The starting design is a 66-residue minibinder with three helices, the first and third of which lie against a mostly helical surface of a DUF2312 domain-containing protein from Brucella.

Target sequence: MCSCSAPPFCEGVGMSNSRLKSFIDRVLRLKEEEDTIRADIREVYAEMKGDGFDKTVAGQLVAHLRKVEKKGRDEVDNANAIFDLYLNEYENGTGLATHTHESEGE

Starting design: QESRSERTRRRLRRIARHAARRRREAEGGGAEEELESLERMISSASDKELPIAAIIIIAKYLTLLQ

Backbone model:
Amino acid sequence: MCSCSAPPFCEGVGMSNSRLKSFIDRVLRLKEEEDTIRADIREVYAEMKGDGFDKTVAGQLVAHLRKVEKKGRDEVDNANAIFDLYLNEYENGTGLATHTHESEGE
Amino acid sequence: QESRSERTRRRLRRIARHAARRRREAEGGGAEEELESLERMISSASDKELPIAAIIIIAKYLTLLQ
Repeated sequence: MCSCSAPPFCEGVGMSNSRLKSFIDRVLRLKEEEDTIRADIREVYAEMKGDGFDKTVAGQLVAHLRKVEKKGRDEVDNANAIFDLYLNEYENGTGLATHTHESEGE
Repeated sequence: QESRSERTRRRLRRIARHAARRRREAEGGGAEEELESLERMISSASDKELPIAAIIIIAKYLTLLQ
């Protein structure tokens, strides 16, 4: 495939023009494949939405799975634990339990 | 006439094949095992399980776009 055209029998022919066209054609084909895959992903999301699934939540799950794939489960679990710690500190420190603390004052 | 679920499975197989190709280019190995696993997931998933399979396959593809 790759080097089948090694012998140059075409005299006076611009080999760079033929090579340029071949390169561009390969790039265009790869772009078409990418476009097809992006369209497939959009259609799958549309079908999920048509079945009553929440597209926003599905996208959040996709993002979570990407984090697990890139970083590993342990690192993601650790970040989630830290998030929960900060949330608890915010809720307890901002008076989200104000119902309890303010009632004691009165 | 192709059903909605058969159309979704066809799309997911195409996405999975593209993801395996990208893994082979990025890592040089393991792409065939991953593709076979994804294709088993698509084939064995019921119509109700298909959205979860789709999320998994899309996540794997998007992870390889970096």

Binder helix 1 presents a row of arginines to the target's acidic E33, E34, D40, E47 and D51. Helix 3 lays mostly nonpolar side chains across target I41, M48, V62 and L65, and reaches the charged R66, E69 and K70. All structures and binding effects described here are model predictions, not experimental findings.

The first variant carries T63->N, near the end of binder helix 3, where the threonine rests against target E69 and K70. The predicted outcome is a gain in binding. The asparagine keeps the contact with K70, leaves E69 and settles against target R66, hydrogen bonding to that residue, including its backbone. An amide reaches farther than a threonine hydroxyl and can both donate and accept hydrogen bonds, which probably suits this spot. This variant becomes the working design.

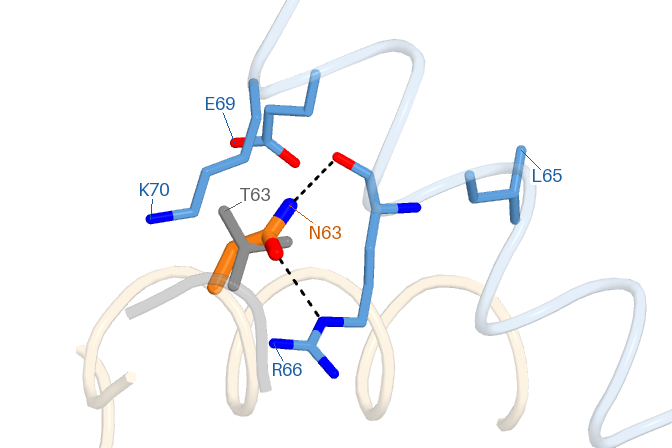
T63->N beside target R66, E69 and K70, with the old side chain in gray, the new one in orange and target residues in blue. These views use one predicted model apiece and draw its polar contacts as dashes; the discussion ignores those that don't recur across predictions.

E25->K reverses a charge on binder helix 1, where the glutamate forms a salt bridge with target R26. In the modelled complex, the variant binds about as favorably as the working design. The lysine puts a positive charge near R26, and binder A59 loses contact with target L65. Both changes look unfavorable, so the contacts do not explain the tie, although solvent-exposed salt bridges are often worth little. The glutamate stays.

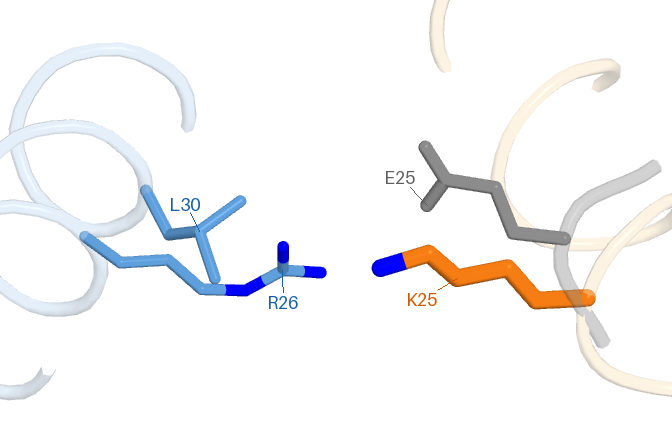
E25->K with target R26 and L30.

Y61->V puts a small branched side chain in place of a helix 3 ring that lies on target I37 and I41. The interaction with the target is predicted to be strengthened. The valine only grazes those isoleucines, but its neighbors find new partners: binder I55 meets target M48, binder L62 meets target I41, and binder I58 trades target Y45 for V44. Removing the ring may let the helix settle better, outweighing a lost salt bridge between binder R11 and target D40. The mutation is carried forward.

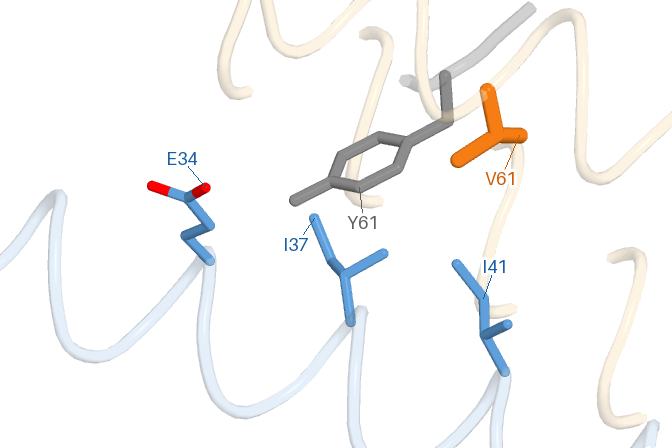
Y61->V with target E34, I37 and I41.

Q66->W alters the binder's C-terminal residue, which only brushes target R66 and K70. The computed outcome is no real change in binding. The tryptophan lies against target E34 and R38, and its backbone hydrogen bonds to K70. Added contacts need not bring a benefit, perhaps because holding a flexible chain end in place has its own cost. The working design keeps Q66.

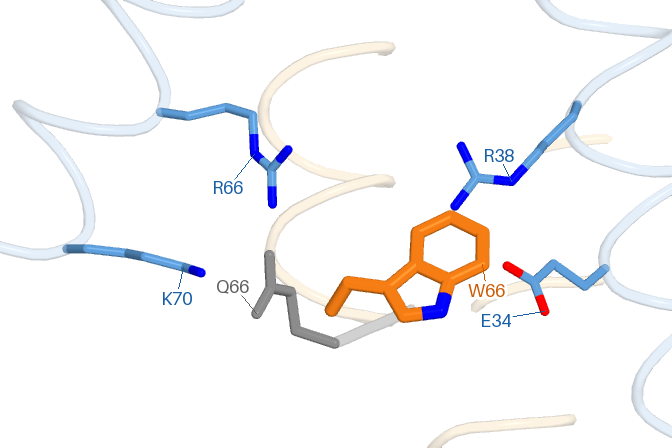
Q66->W with target E34, R38, R66 and K70.

L62->Y enlarges a helix 3 leucine that sits against target I41 and R66. In the model, this variant binds far less favorably than the working design. The tyrosine keeps both partners and adds target V62, but binder N63 loses a hydrogen bond to R66. A plausible reading is that the rigid ring is too bulky here and disturbs the polar contact next door. The leucine is retained.

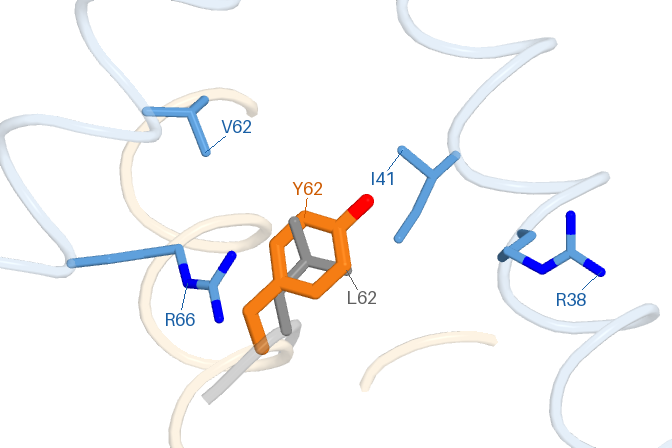
L62->Y with target R38, I41, V62 and R66.

N63->T returns the binder's original threonine, removing the asparagine that hydrogen bonds to target R66 and touches K70. The predicted interaction is greatly weakened. The threonine leans only on target E69, and salt bridges gained on helix 1, to target D40 and R29, do not compensate. Asparagine is thus preferred with either tyrosine or valine at binder position 61, which supports the idea that its hydrogen bonding matters. N63 stays.

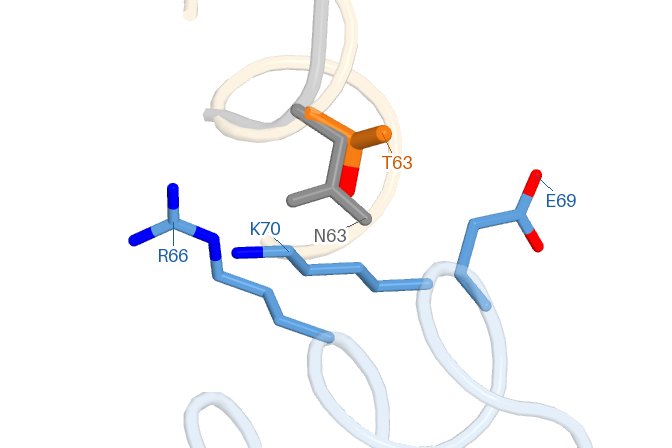
N63->T with target R66, E69 and K70.

I55->K introduces a charge on binder helix 3, where the isoleucine nestles among target M48, A58, L61 and V62. The outcome is a large predicted loss of binding. The model cannot place this variant on the target with confidence, so there are no new contacts to interpret. The likely cause is the cost of stripping water from a charged amine in a nonpolar patch. The mutation is dropped.

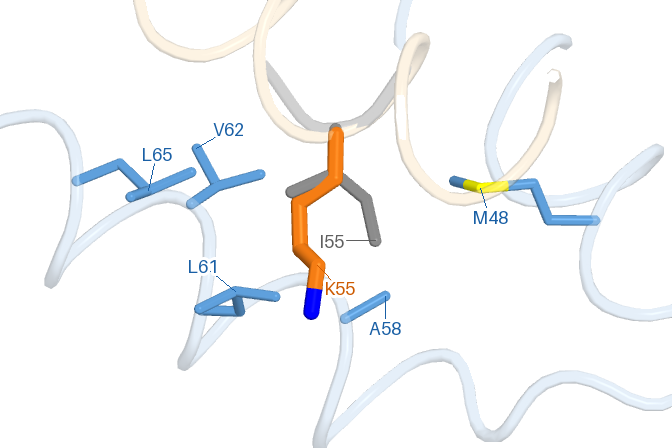
I55->K laid onto the working design's pose, with target M48, A58, L61, V62 and L65.

One turn along the same helix, A59->I adds bulk where the alanine's methyl group meets target V62 and L65. The variant is computed to bind far less favorably than the working design. Again, no reliable arrangement of the complex emerges. Since isoleucine is also nonpolar, size is the probable problem: the helices may approach too closely here to admit a larger side chain. A59 is kept.

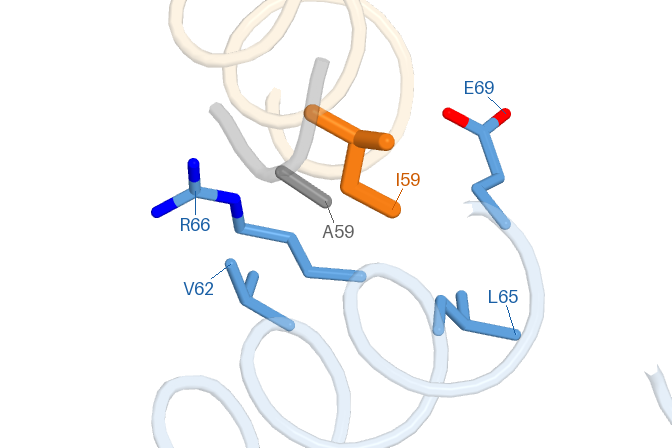
A59->I with target V62, L65, R66 and E69.

A54->Y places a ring at a helix 3 position where alanine makes only glancing contact with target V44 and M48. The modelled interaction is much weaker. The tyrosine does lie against both residues, and binder I58 regains target Y45, so the contacts alone do not account for the result. Fitting the ring may strain the surrounding packing. The alanine remains.

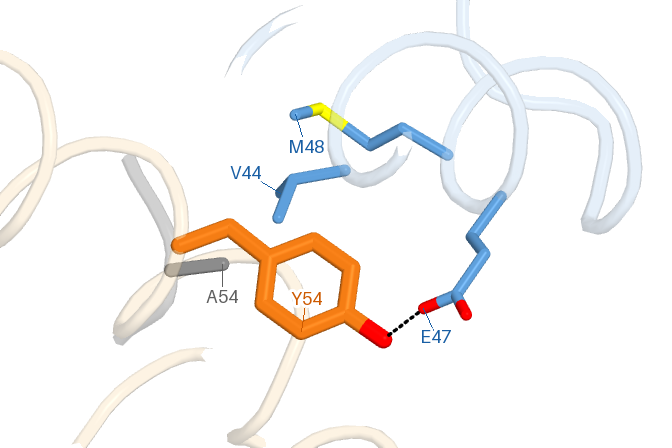
A54->Y with target V44, E47 and M48.

L62->V shortens the binder leucine that spans target I41 and R66. The predicted result is a large loss of binding. The valine reaches only R66, and other helix 3 contacts lapse: I58 with target V62, K60 with target E69, and N63 with target K70. With both a larger and a smaller replacement faring badly, the site appears to need leucine's particular length and shape, and the working design keeps it.

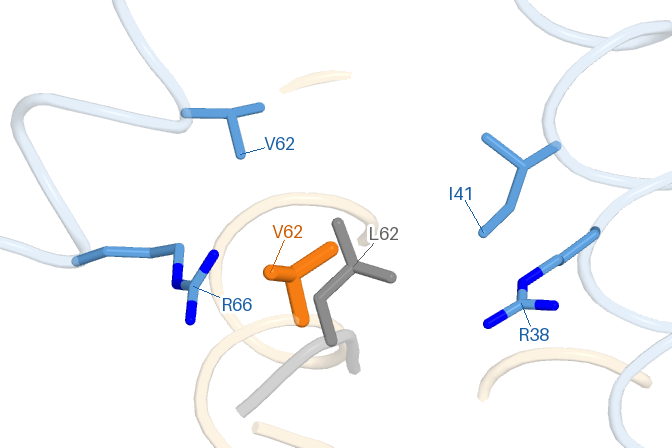
L62->V with target R38, I41, V62 and R66.

E25->Y revisits the helix 1 glutamate, which in the current working design lies near the like charge of target E33. In the computed complex, the variant binds more favorably than the working design. The tyrosine rests on target R26 and L30, while binder R22 gains contact with target L30 and E33 and hydrogen bonds to the L30 backbone. Lysine also removed the negative charge, in an earlier working design and without benefit, so the new packing is the likelier source of the gain. Y25 joins V61 and N63 in the working design.

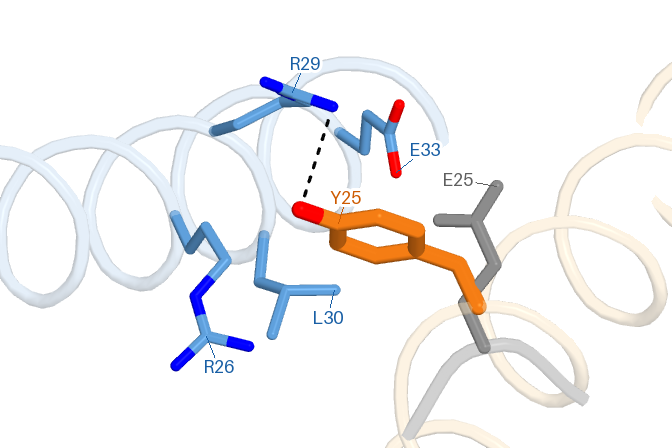
E25->Y with target R26, R29, L30 and E33.

A59->Y puts an aromatic side chain in place of the binder alanine that touches target V62 and L65. The interaction is predicted to weaken sharply. The tyrosine contacts only L65, binder I55 parts from target V62, and binder K60 loses its salt bridge to target E69. As with isoleucine at this position, the extra volume probably wedges the helices apart. The mutation is set aside.

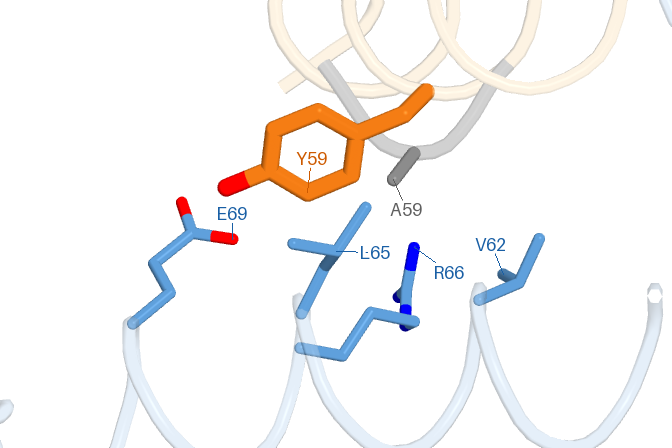
A59->Y with target V62, L65, R66 and E69.

R7->E reverses the charge of a helix 1 arginine that lies against target E47 and forms a salt bridge with it. The modelled outcome is essentially unchanged binding. The glutamate makes no lasting contact with the target. Binder T8 and R11 also engage E47, which may make this bridge near the end of the helix dispensable. The working design retains R7.

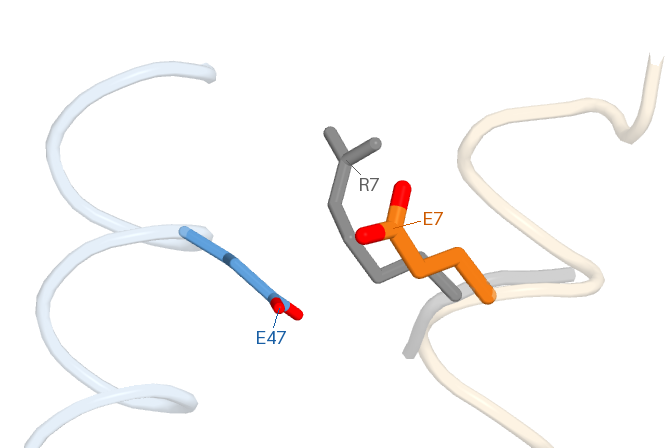
R7->E with target E47.

V61->Q brings a longer, polar side chain to the spot where the binder's valine lightly touches target I37 and I41. The variant is expected to bind far less favorably than the working design. The glutamine lies on I37, and although some contacts appear elsewhere, binder H18 loses target T36 and binder R22 loses its hold on target L30. Valine outperforms both tyrosine and glutamine, suggesting that a compact nonpolar residue here lets both binding helices seat well. V61 stays.

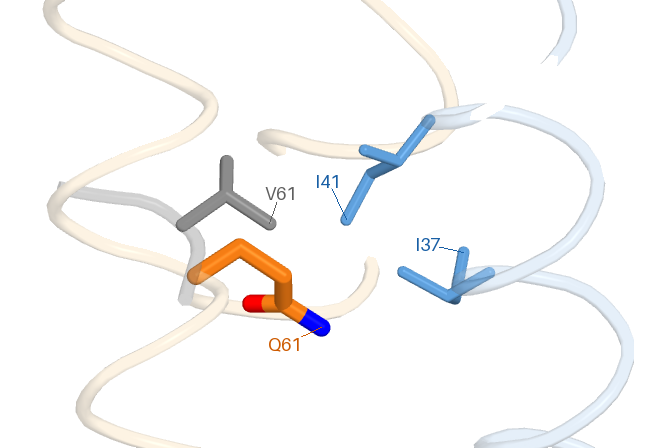
V61->Q with target I37 and I41.

R11->H replaces a helix 1 arginine that stretches across target E43 and V44 and forms a salt bridge with E47. The predicted interaction is weakened. The histidine still touches E43 and hydrogen bonds to target D40, but reaches neither V44 nor E47. Binder T8 also loses its hydrogen bond to E47, while binder R4 picks up a salt bridge there. Shorter and mostly neutral, histidine probably cannot match arginine's combination of reach and charge. R11 is kept.

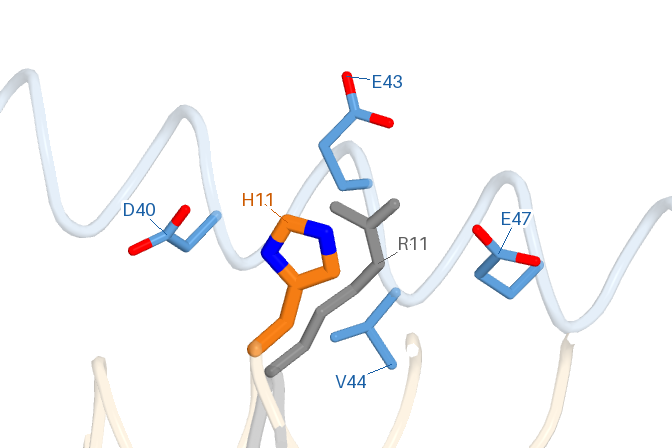
R11->H with target D40, E43, V44 and E47.

L12->D swaps in a short acidic residue for the helix 1 leucine that rests on target V44. The computed outcome is a large loss of binding. The aspartate finds no stable partner, binder R11 slips off target E43, and binder I15 leaves target I41. The mutation likely costs nonpolar packing while also bringing a negative charge toward an acidic surface, and aspartate is a poor helix former besides. The leucine stays.

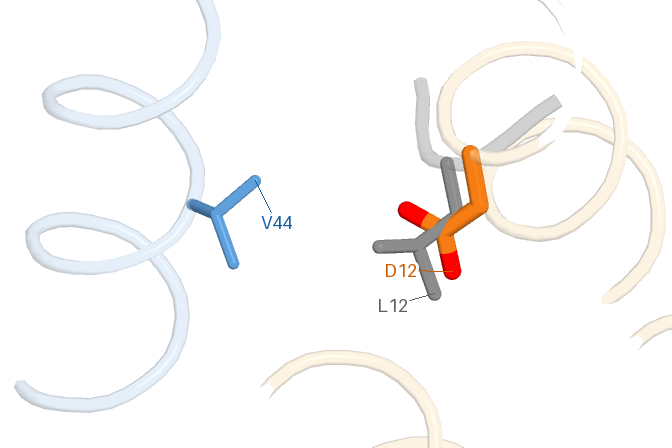
L12->D with target V44.

The best design overall combines E25->Y, Y61->V and T63->N. It is predicted to bind far better than the starting design, and its interface is modelled with confidence.

Final design: QESRSERTRRRLRRIARHAARRRRYAEGGGAEEELESLERMISSASDKELPIAAIIIIAKVLNLLQ

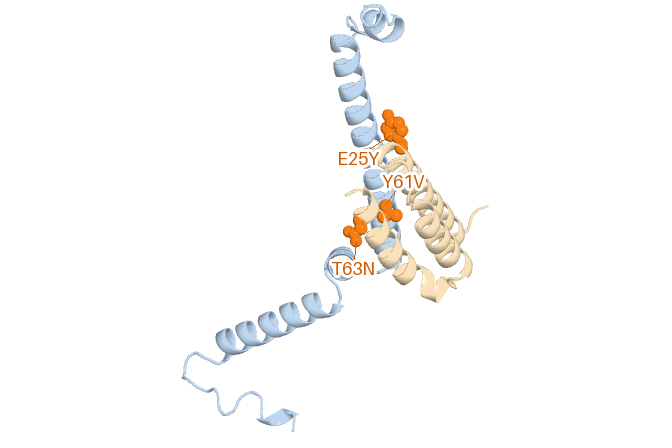
The whole final complex, with the target in pale blue, the binder in pale orange and the side chains of E25->Y, Y61->V and T63->N as orange spheres.

Against this target, the predictions favor a closely fitted nonpolar face on binder helix 3. That means a hydrophobic side chain at position 55 for the patch of target M48, A58, L61 and V62, leucine at 62 against target I41 and R66, alanines at 54 and 59, and a compact valine at 61. At binder position 63, they favor an asparagine that can hydrogen bond to target R66.

On binder helix 1, they favor leucine at 12 against target V44, a long positive side chain at 11 reaching target E47, and tyrosine at 25 lying on target R26 and L30. Charge reversal at binder position 7 or 25 and a tryptophan at 66 make little predicted difference. The changes to avoid are charged residues at 12 or 55, added bulk at 54 or 59, larger polar or aromatic side chains at 61, and either a ring or a shorter side chain at 62.